# Substitutions in a nanobody against a DUF985 protein

The target was a DUF985 domain-containing protein from Pseudomonadota.

Target sequence: MSIVKSLIEYHKMIPHPEGGHYVEVFKNKDVSHIYFLLEGHEHSHWHRITKNETVHFYSGDPLEIYTSKDGEEFETNQIGSNNNFIYSIEKNTWFAMKPKGKYSLIGCTVAPAFEFEDLELAPKDWKPSKFNLSLK

Starting nanobody sequence: QVQLVETGGGLVQPGGSLRLSCTASGFTISKYNMNWVRQAPGKGLEWLSSILRKDGFTLYADSVKGRFTISRDNAKNTLYLQMNSLQPDDTAVYFCAKTPGGSYVDDYDYWGQGTQVTVSS

Folding the sequences together gives this model.
């Protein structure tokens, strides 16, 4: 059994609308935490959240995080390598994520607590105007 | 009762411009992500543009970016699509569409009857 399949089964993770698998580990009105897992053939599709989100690297291969505040320019950041383990994304920032290898297991913290009405998934063909990398 | 009524279509020459309007009733457009989509003859629906409820952020498909501009007038409860540099491939029925809360931007629960845009010399 692959490490990915074992993680999904052990934590009872389910598919996430943005891509990958997740499970909620804690939630009250002030904060929510999930485990989030992306396999190398997957990506987190361009989306934004109307609350702040912090991403924590736990295991696997490094994760690239692409951000865009204006829907035109983008920045690339990476966690899970070079002693970079945490990245915070301000509310209303478009972002996408892709593992650099076979999988990435991360934690996502949203404060105040995440509700699905906070999630805005871009149309599947949309990307920032200057984004020229592959999420595949 | 939710209603969306598109107007402003018509016949235009290549390179021309049109402004489409979509008047909403039964809901407040600023509380939902609002969209323009089109359907060319014999084709499926094509998402064109969205304006987002939270901050009025606008999204465009690559095929129309730079030529089309989405906007809204919250006082008139009306969505607009300014279309410039129209080409024959823009010939289609144009619909405005509402996204239900907490959904993909291009997921629609209501849209109007559509308005025909024909670009022809």
């Amino acid at each position: 059994m692959s490490i990915v399949k074992s993680l999904i089964e052990y934590h009872k993770m389910i598919p996430h609308p943005e891509g990958g698998h997740y499970v909620e580990v804690f939630k009250n009105k002030d904060v929510s935490h999930i485990y989030f897992l992306l396999e190398g053939h997957e990506h987190s599709h361009w989306h934004r959240i109307t609350k702040n989100e912090t991403v924590h690297f736990y295991s696997g291969d490094p994760l690239e995080i692409y951000t865009s505040k204006d829907g035109e320019e983008f920045e690339t950041n990476q966690i899970g390598s070079n002693n970079n383990f945490i990245y915070s994304i301000e509310k209303n920032t478009w972002f996408a994520m892709k593992p650099k290898g076979k999988y990435s297991l991360i934690g996502c913290t949203v404060a105040p607590a995440f509700e699905f009405e906070d999630l805005e998934l871009a149309p599947k063909d949309w990307k920032p105007s200057k984004f020229n990398l592959s999420l595949k | 009762q939710v209603q969306l009524v598109e107007t402003g279509g018509g016949l235009v020459q290549p390179g021309g411009s049109l402004r489409l309007s979509c008047t909403a009733s039964g809901f407040t457009i600023s509380k939902y992500n609002m969209n323009w989509v089109r359907q060319a003859p014999g084709k499926g629906l094509e998402w064109l543009s969205s304006i987002l409820r939270k901050d009025g952020f606008t999204l465009y498909a690559d095929s129309v970016k730079g030529r089309f501009t989405i906007s809204r007038d919250n006082a008139k409860n009306t969505l607009y699509l300014q279309m410039n540099s129209l080409q024959p491939d823009d010939t289609a029925v144009y619909f405005c569409a509402k996204t239900p809360g907490g959904s993909y931007v291009d997921d629609y629960d209501y849209w109007g009857q559509g308005t025909q845009v024909t670009v022809s010399s």

Nothing was measured experimentally; all structures and binding effects were computational predictions.

## 1. F57->V

The starting nanobody served as the first template. Its F57, in CDR2, rested against target D70 and W94. Checked in silico, F57->V looked like a downgrade. Valine only grazed target R48, and new contacts elsewhere (binder L59 with target P123, binder D106 with target K124) did not compensate. It was probably too short to replace the ring.

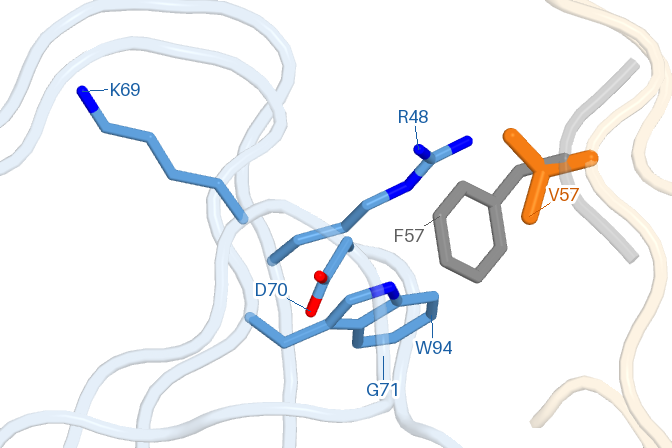
F57->V near target R48, D70 and W94, with the old side chain gray, the new one orange and target residues blue. Only one of the repeated predictions is pictured each time, with dashes for its possible hydrogen bonds; the text follows the consensus of the predictions, so the two can differ.

## 2. K54->Y

Binder K54, also in CDR2, lay against target T50. When K54->Y was assessed, the variant was predicted to perform like the template, which was retained. Tyrosine found no lasting partner, suggesting that the contact with T50 was worth little.

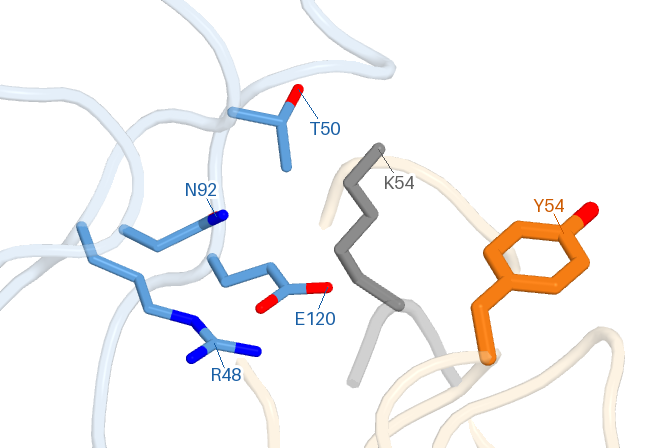
K54->Y with target R48, T50, N92 and E120.

## 3. D55->Q + V105->I

Binder D55 in CDR2 formed a salt bridge with target R48. V105 in CDR3 shared a backbone hydrogen bond with target L121 and touched P123. With D55->Q + V105->I, the modelled association deteriorated sharply.

Isoleucine kept both contacts and added packing against L121, whereas glutamine made no stable contact and binder K54 left target T50. The lost salt bridge was the likelier cause, though this variant did not separate the substitutions.

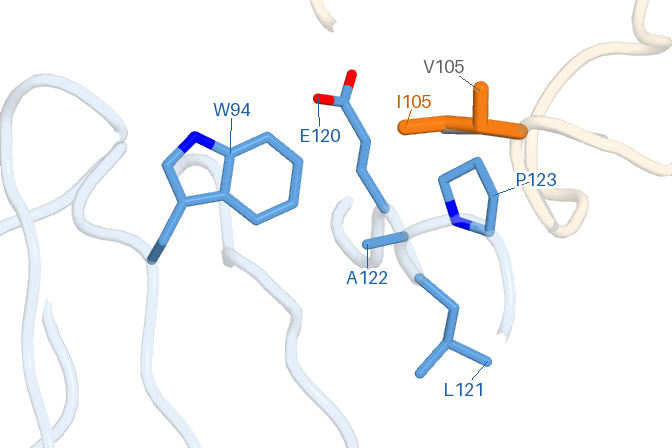
V105->I beside target L121, A122 and P123.

## 4. R53->E + F57->E

In CDR2, R53 hydrogen-bonded to the backbone of target E117 and paired with E120, while binder F57 met target D70 and W94. Introducing R53->E + F57->E gave much looser predicted binding. The variant could not be placed reliably on the target. Both new carboxylates would have faced acidic residues, so repulsion plausibly compounded the loss of the original contacts.

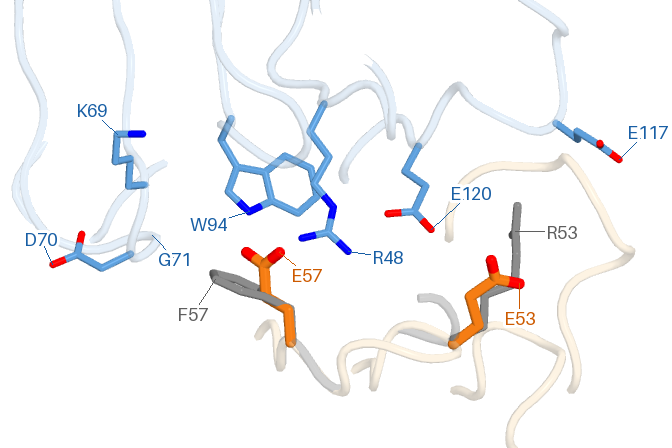
R53->E + F57->E laid onto the template's pose, with target D70, W94, E117 and E120.

## 5. N33->A + K54->R

Binder N33, in CDR1, only brushed target E120, and binder K54 touched target T50. N33->A + K54->R appeared inconsequential for predicted binding and was not kept.

Alanine had no regular partner, while arginine retained T50 and formed a salt bridge with target D118. Binder L52, L59 and Y104 also gained packing. The added contacts brought no evident benefit, perhaps because a salt bridge can cost as much in desolvation as it returns.

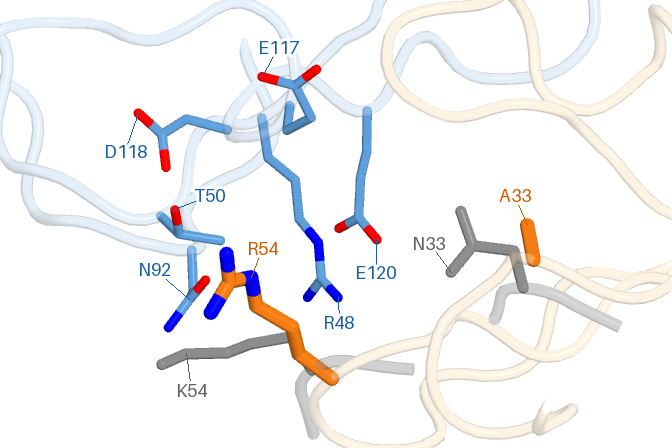
N33->A + K54->R with target T50, D118 and E120.

## 6. K54->S + L59->S

Binder K54 contacted target T50, and L59, further along CDR2, nestled against target W94 and W126. A computational check of K54->S + L59->S indicated a severe downgrade, and no dependable pose emerged. Since position 54 had tolerated other residues, suspicion fell on position 59, where a small polar serine would cover two tryptophans poorly.

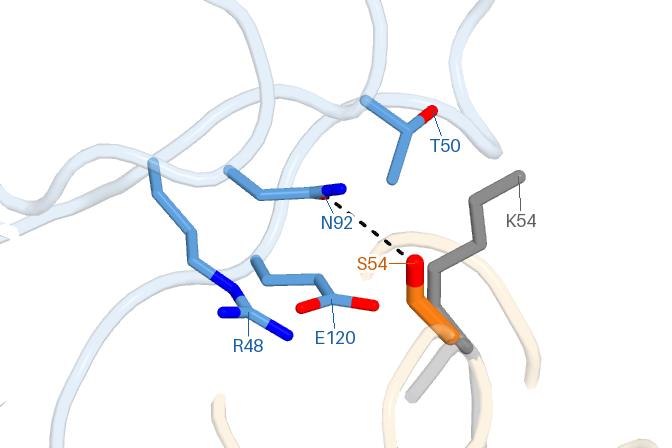
K54->S with target R48, T50, N92 and E120.

## 7. D55->N

This substitution replaced binder D55, the partner of target R48, with a neutral residue of nearly the same shape. On assessment, the variant was predicted to underperform the template by a wide margin. Its position on the target became uncertain. Because little but the charge had changed, the ion pair with R48 was probably an anchor of the interface.

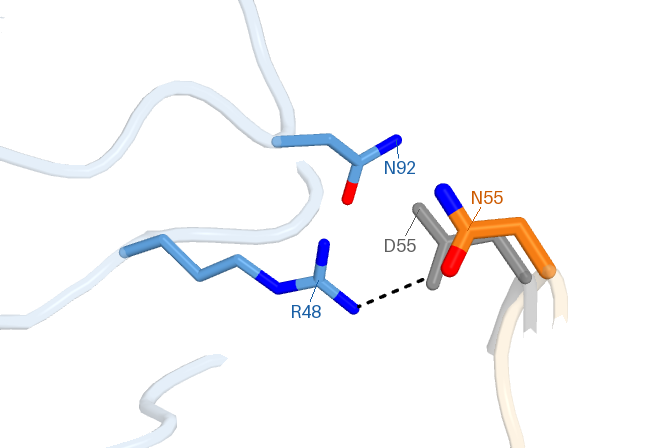
D55->N with target R48 and N92.

## 8. L52->N + K54->N

In CDR2, L52 leaned on target W94 and K54 on target T50. With L52->N + K54->N, the computed association improved, and the variant became the template.

Binder N52 packed against target E120 and hydrogen-bonded to it, while N54 hardly reached T50. Binder F57 gained contact with target R48, and binder V105 with target L121 and A122. An amide plausibly suited the neighbouring carboxylate better than leucine had, although neither substitution was tested alone.

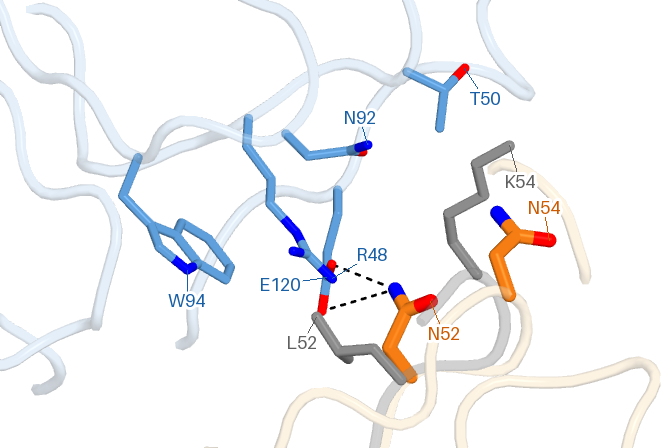
L52->N + K54->N with target T50, W94 and E120.

## 9. S50->G + L59->M

Binder S50, in CDR2, had no consistent target contact; L59 now touched target W94, A122 and W126. Examined in silico, S50->G + L59->M looked like a step down.

Glycine made no contact either, and methionine kept both tryptophans while exchanging A122 for P123. These similar contacts did not explain the loss, though greater flexibility at either position may have contributed.

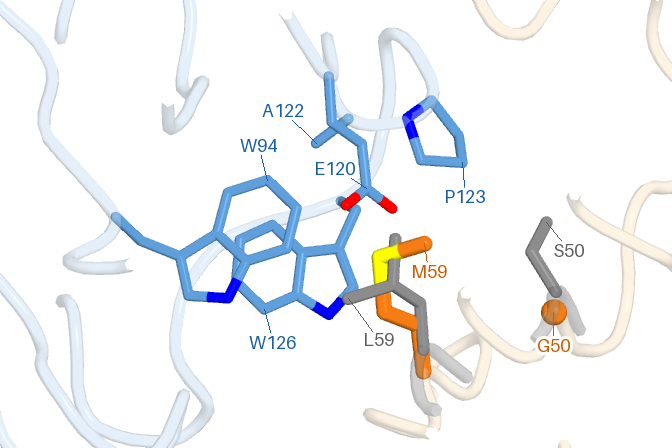
S50->G + L59->M with target W94, A122, P123 and W126.

## 10. N33->P

Binder N33 still made only glancing contact with target E120. Once N33->P was introduced, the prediction was for far looser binding. Proline did not engage the target, and binder R53 even gained a salt bridge with E120. Alanine had been tolerated here in variant 5, so proline's constrained backbone and missing amide hydrogen may have disturbed the nanobody itself.

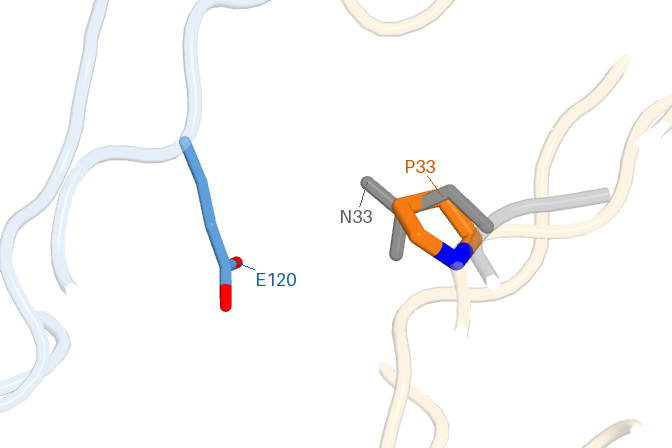
N33->P with target E120.

## 11. Y104->V

In CDR3, Y104 hydrogen-bonded to the backbone of target P17 and lay against P17 and L121. Y104->V appeared neutral for modelled binding, and the template kept tyrosine.

Valine settled against target P17, F116 and L119, while binder V105 lost its packing with target A122 and P123. The new hydrophobic contacts apparently offset what was given up.

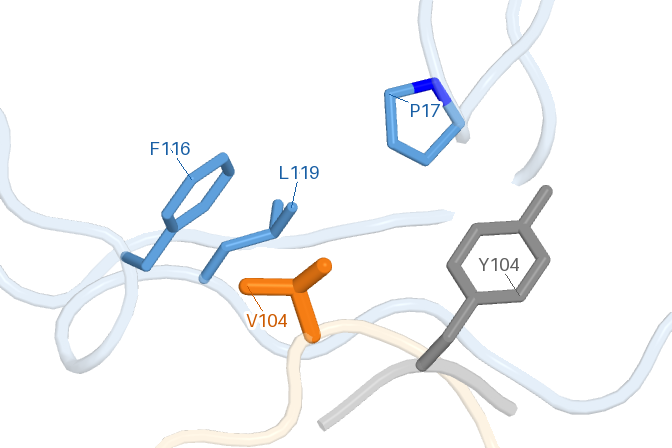
Y104->V with target P17, F116 and L119, the old binder laid onto the new pose.

## 12. G101->R

Binder G101, in CDR3, had no persistent contact with the target. When G101->R was assessed, the variant outperformed the template in the prediction and replaced it.

Arginine lay against E117, in a target helix, and formed a salt bridge with it. Binder Y104 gained target H45 and K124, and binder V105 shifted its packing from target L121 to E120. A long cationic side chain probably helped by reaching an acidic group that glycine could not.

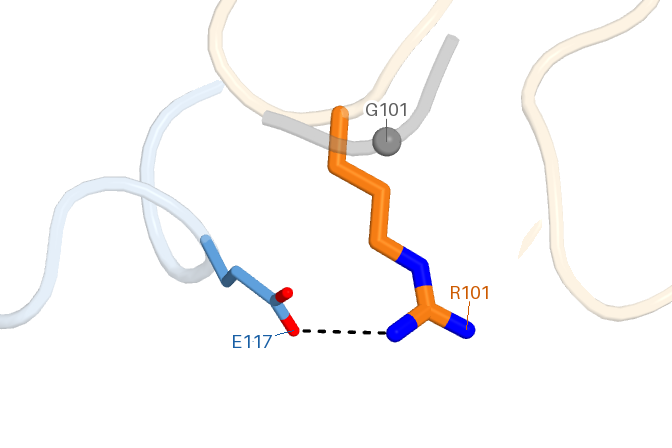
G101->R with target E117.

## 13. S103->G + V105->L

In CDR3, S103 just skimmed target L121, while V105 bonded to the L121 backbone and touched target E120 and P123. With S103->G + V105->L, the predicted association strengthened, and both substitutions were carried forward.

Leucine preserved valine's contacts, and glycine formed backbone hydrogen bonds with L119 and L121 in a target strand. Binder Y104 exchanged target H45 for A122, and binder D106 lost its bonds to target K124. Glycine's conformational freedom may have let the loop lie along the strand, but its share of the gain was not isolated.

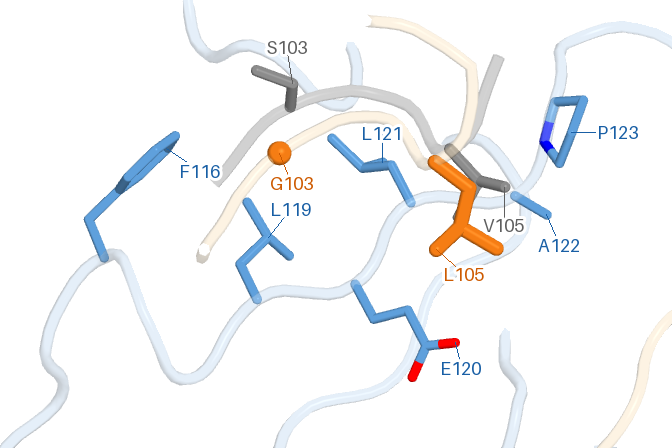
S103->G + V105->L with target L119, E120, L121 and P123.

## 14. L59->K + G103->W

Binder L59 covered target W94 and W126, and binder G103 held the backbone of target L119 and L121. Introducing L59->K + G103->W led to much weaker computed binding, with no trustworthy pose. Either change could have been responsible: one brought a charge to an aromatic patch, and the other put a bulky ring where two backbones met.

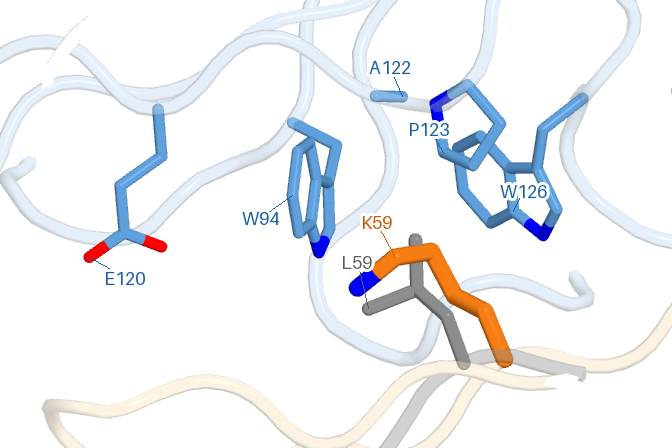
L59->K with target W94, P123 and W126.

## 15. F57->L + G102->K

Binder F57 spanned target R48, D70 and W94, while G102 in CDR3 lightly touched target F116, E117 and L119. F57->L + G102->K appeared highly detrimental to predicted binding.

Leucine retained only W94, and lysine merely grazed F116 and E117. Binder G103 lost both backbone hydrogen bonds, suggesting that a side chain at position 102 displaced the loop. Gains elsewhere, including a hydrogen bond from binder N52 to target R48, were evidently insufficient.

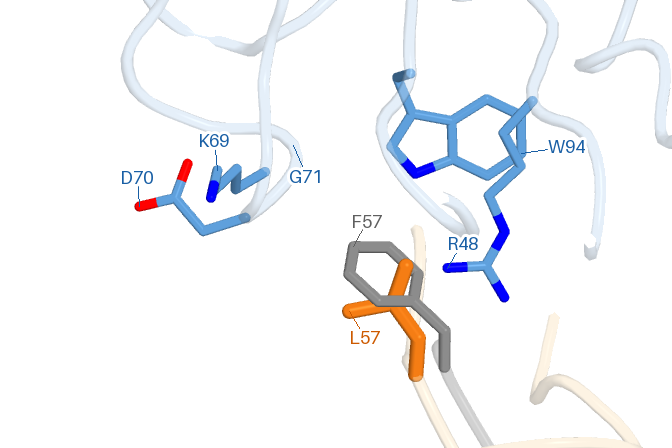
F57->L with target R48, D70 and W94.

## 16. G103->L

Binder G103, hydrogen-bonded to target L119 and L121, was next replaced alone. Checked computationally, G103->L looked like a major downgrade.

Both backbone bonds vanished, and leucine scarcely reached L121. Binder D106 recovered its bonds to target K124 without making up the difference. Close approach to the strand seemed to leave little room for a side chain.

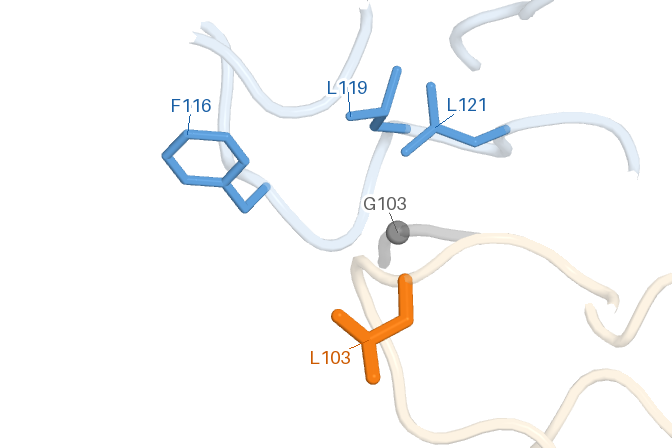
G103->L with target F116, L119 and L121.

## 17. F57->R + G103->K

Binder F57 sat against target R48, D70 and W94, and binder G103 paired with the target strand. Assessment of F57->R + G103->K predicted a variant that underperformed the template.

Lysine made only marginal contact with target L121. Arginine hydrogen-bonded to target N92 and paired with E120, but crowded the like-charged target R48, which lost its salt bridge to binder D55. Binder N54, D62 and K65 gained polar contacts with target E117, S129 and E72, respectively. The new bonds may explain why the loss was milder than with G103->L.

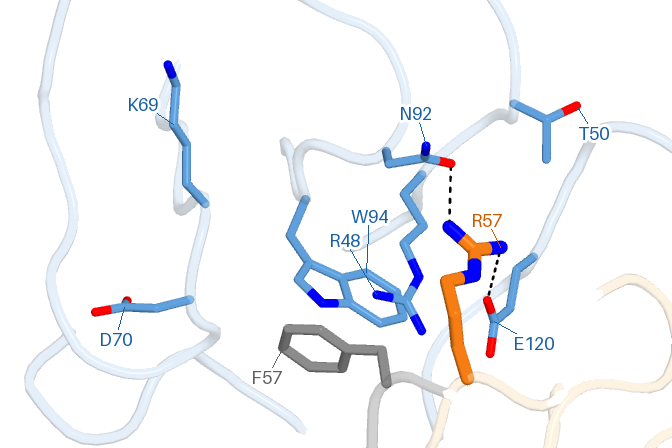
F57->R with target R48, N92 and E120.

## 18. F57->L

Binder F57, in contact with target R48, D70 and W94, was here the only residue changed. With F57->L, the modelled association deteriorated, and the template stood.

Leucine again held only W94. Binder N52 gained a hydrogen bond to R48, while binder Y104 and L105 each lost some packing. Like valine, leucine apparently could not match the broad aromatic face. The loss was smaller than in variant 15, implying that G102->K had done additional harm there.

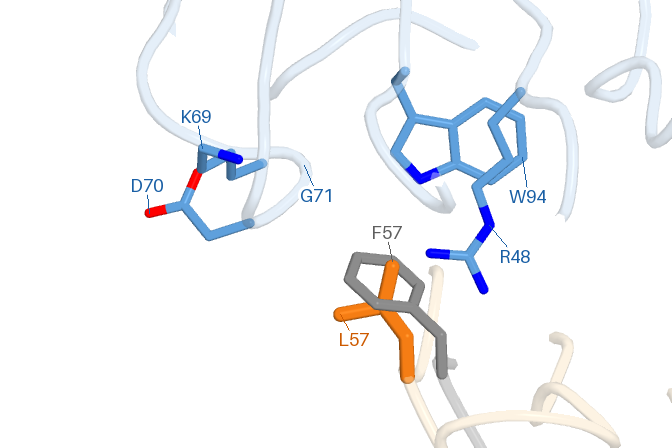
F57->L beside target R48, K69, D70, G71 and W94.

## The final design and the target's preferences

The best design was variant 13, which carried L52->N + K54->N + G101->R + S103->G + V105->L. It was predicted to bind far better than the starting nanobody, and its interface was modelled with confidence.

Final sequence: QVQLVETGGGLVQPGGSLRLSCTASGFTISKYNMNWVRQAPGKGLEWLSSINRNDGFTLYADSVKGRFTISRDNAKNTLYLQMNSLQPDDTAVYFCAKTPRGGYLDDYDYWGQGTQVTVSS

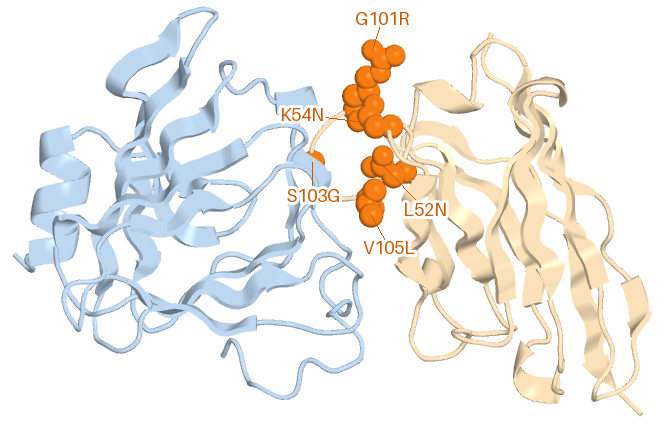
The final complex, with the target pale blue, the binder pale orange and side chains that differ from the start as orange spheres.

In CDR2, the predictions favored an aspartate at binder position 55 to pair with target R48, a phenylalanine at 57 to span target R48, D70 and W94, and a leucine at 59 against target W94 and W126. The preferred design also had asparagine at 52, hydrogen-bonded to target E120, and kept arginine at 53, bonded to the backbone of target E117.

In CDR3, they favored arginine at 101 beside target E117 and a backbone that paired with the target strand at L119 and L121. That pairing came from glycine at 103 and from position 105, whose aliphatic side chain rested on target P123. Binder positions 54 and 104 were more permissive, accepting tyrosine and valine, respectively, with little predicted change.

The predictions argued against neutralizing binder D55, replacing the ring at 57, placing proline at 33, or adding large side chains at 102 or 103. On the weaker evidence of paired substitutions, they also disfavored acidic residues at 53 and 57, and polar or charged residues at 59.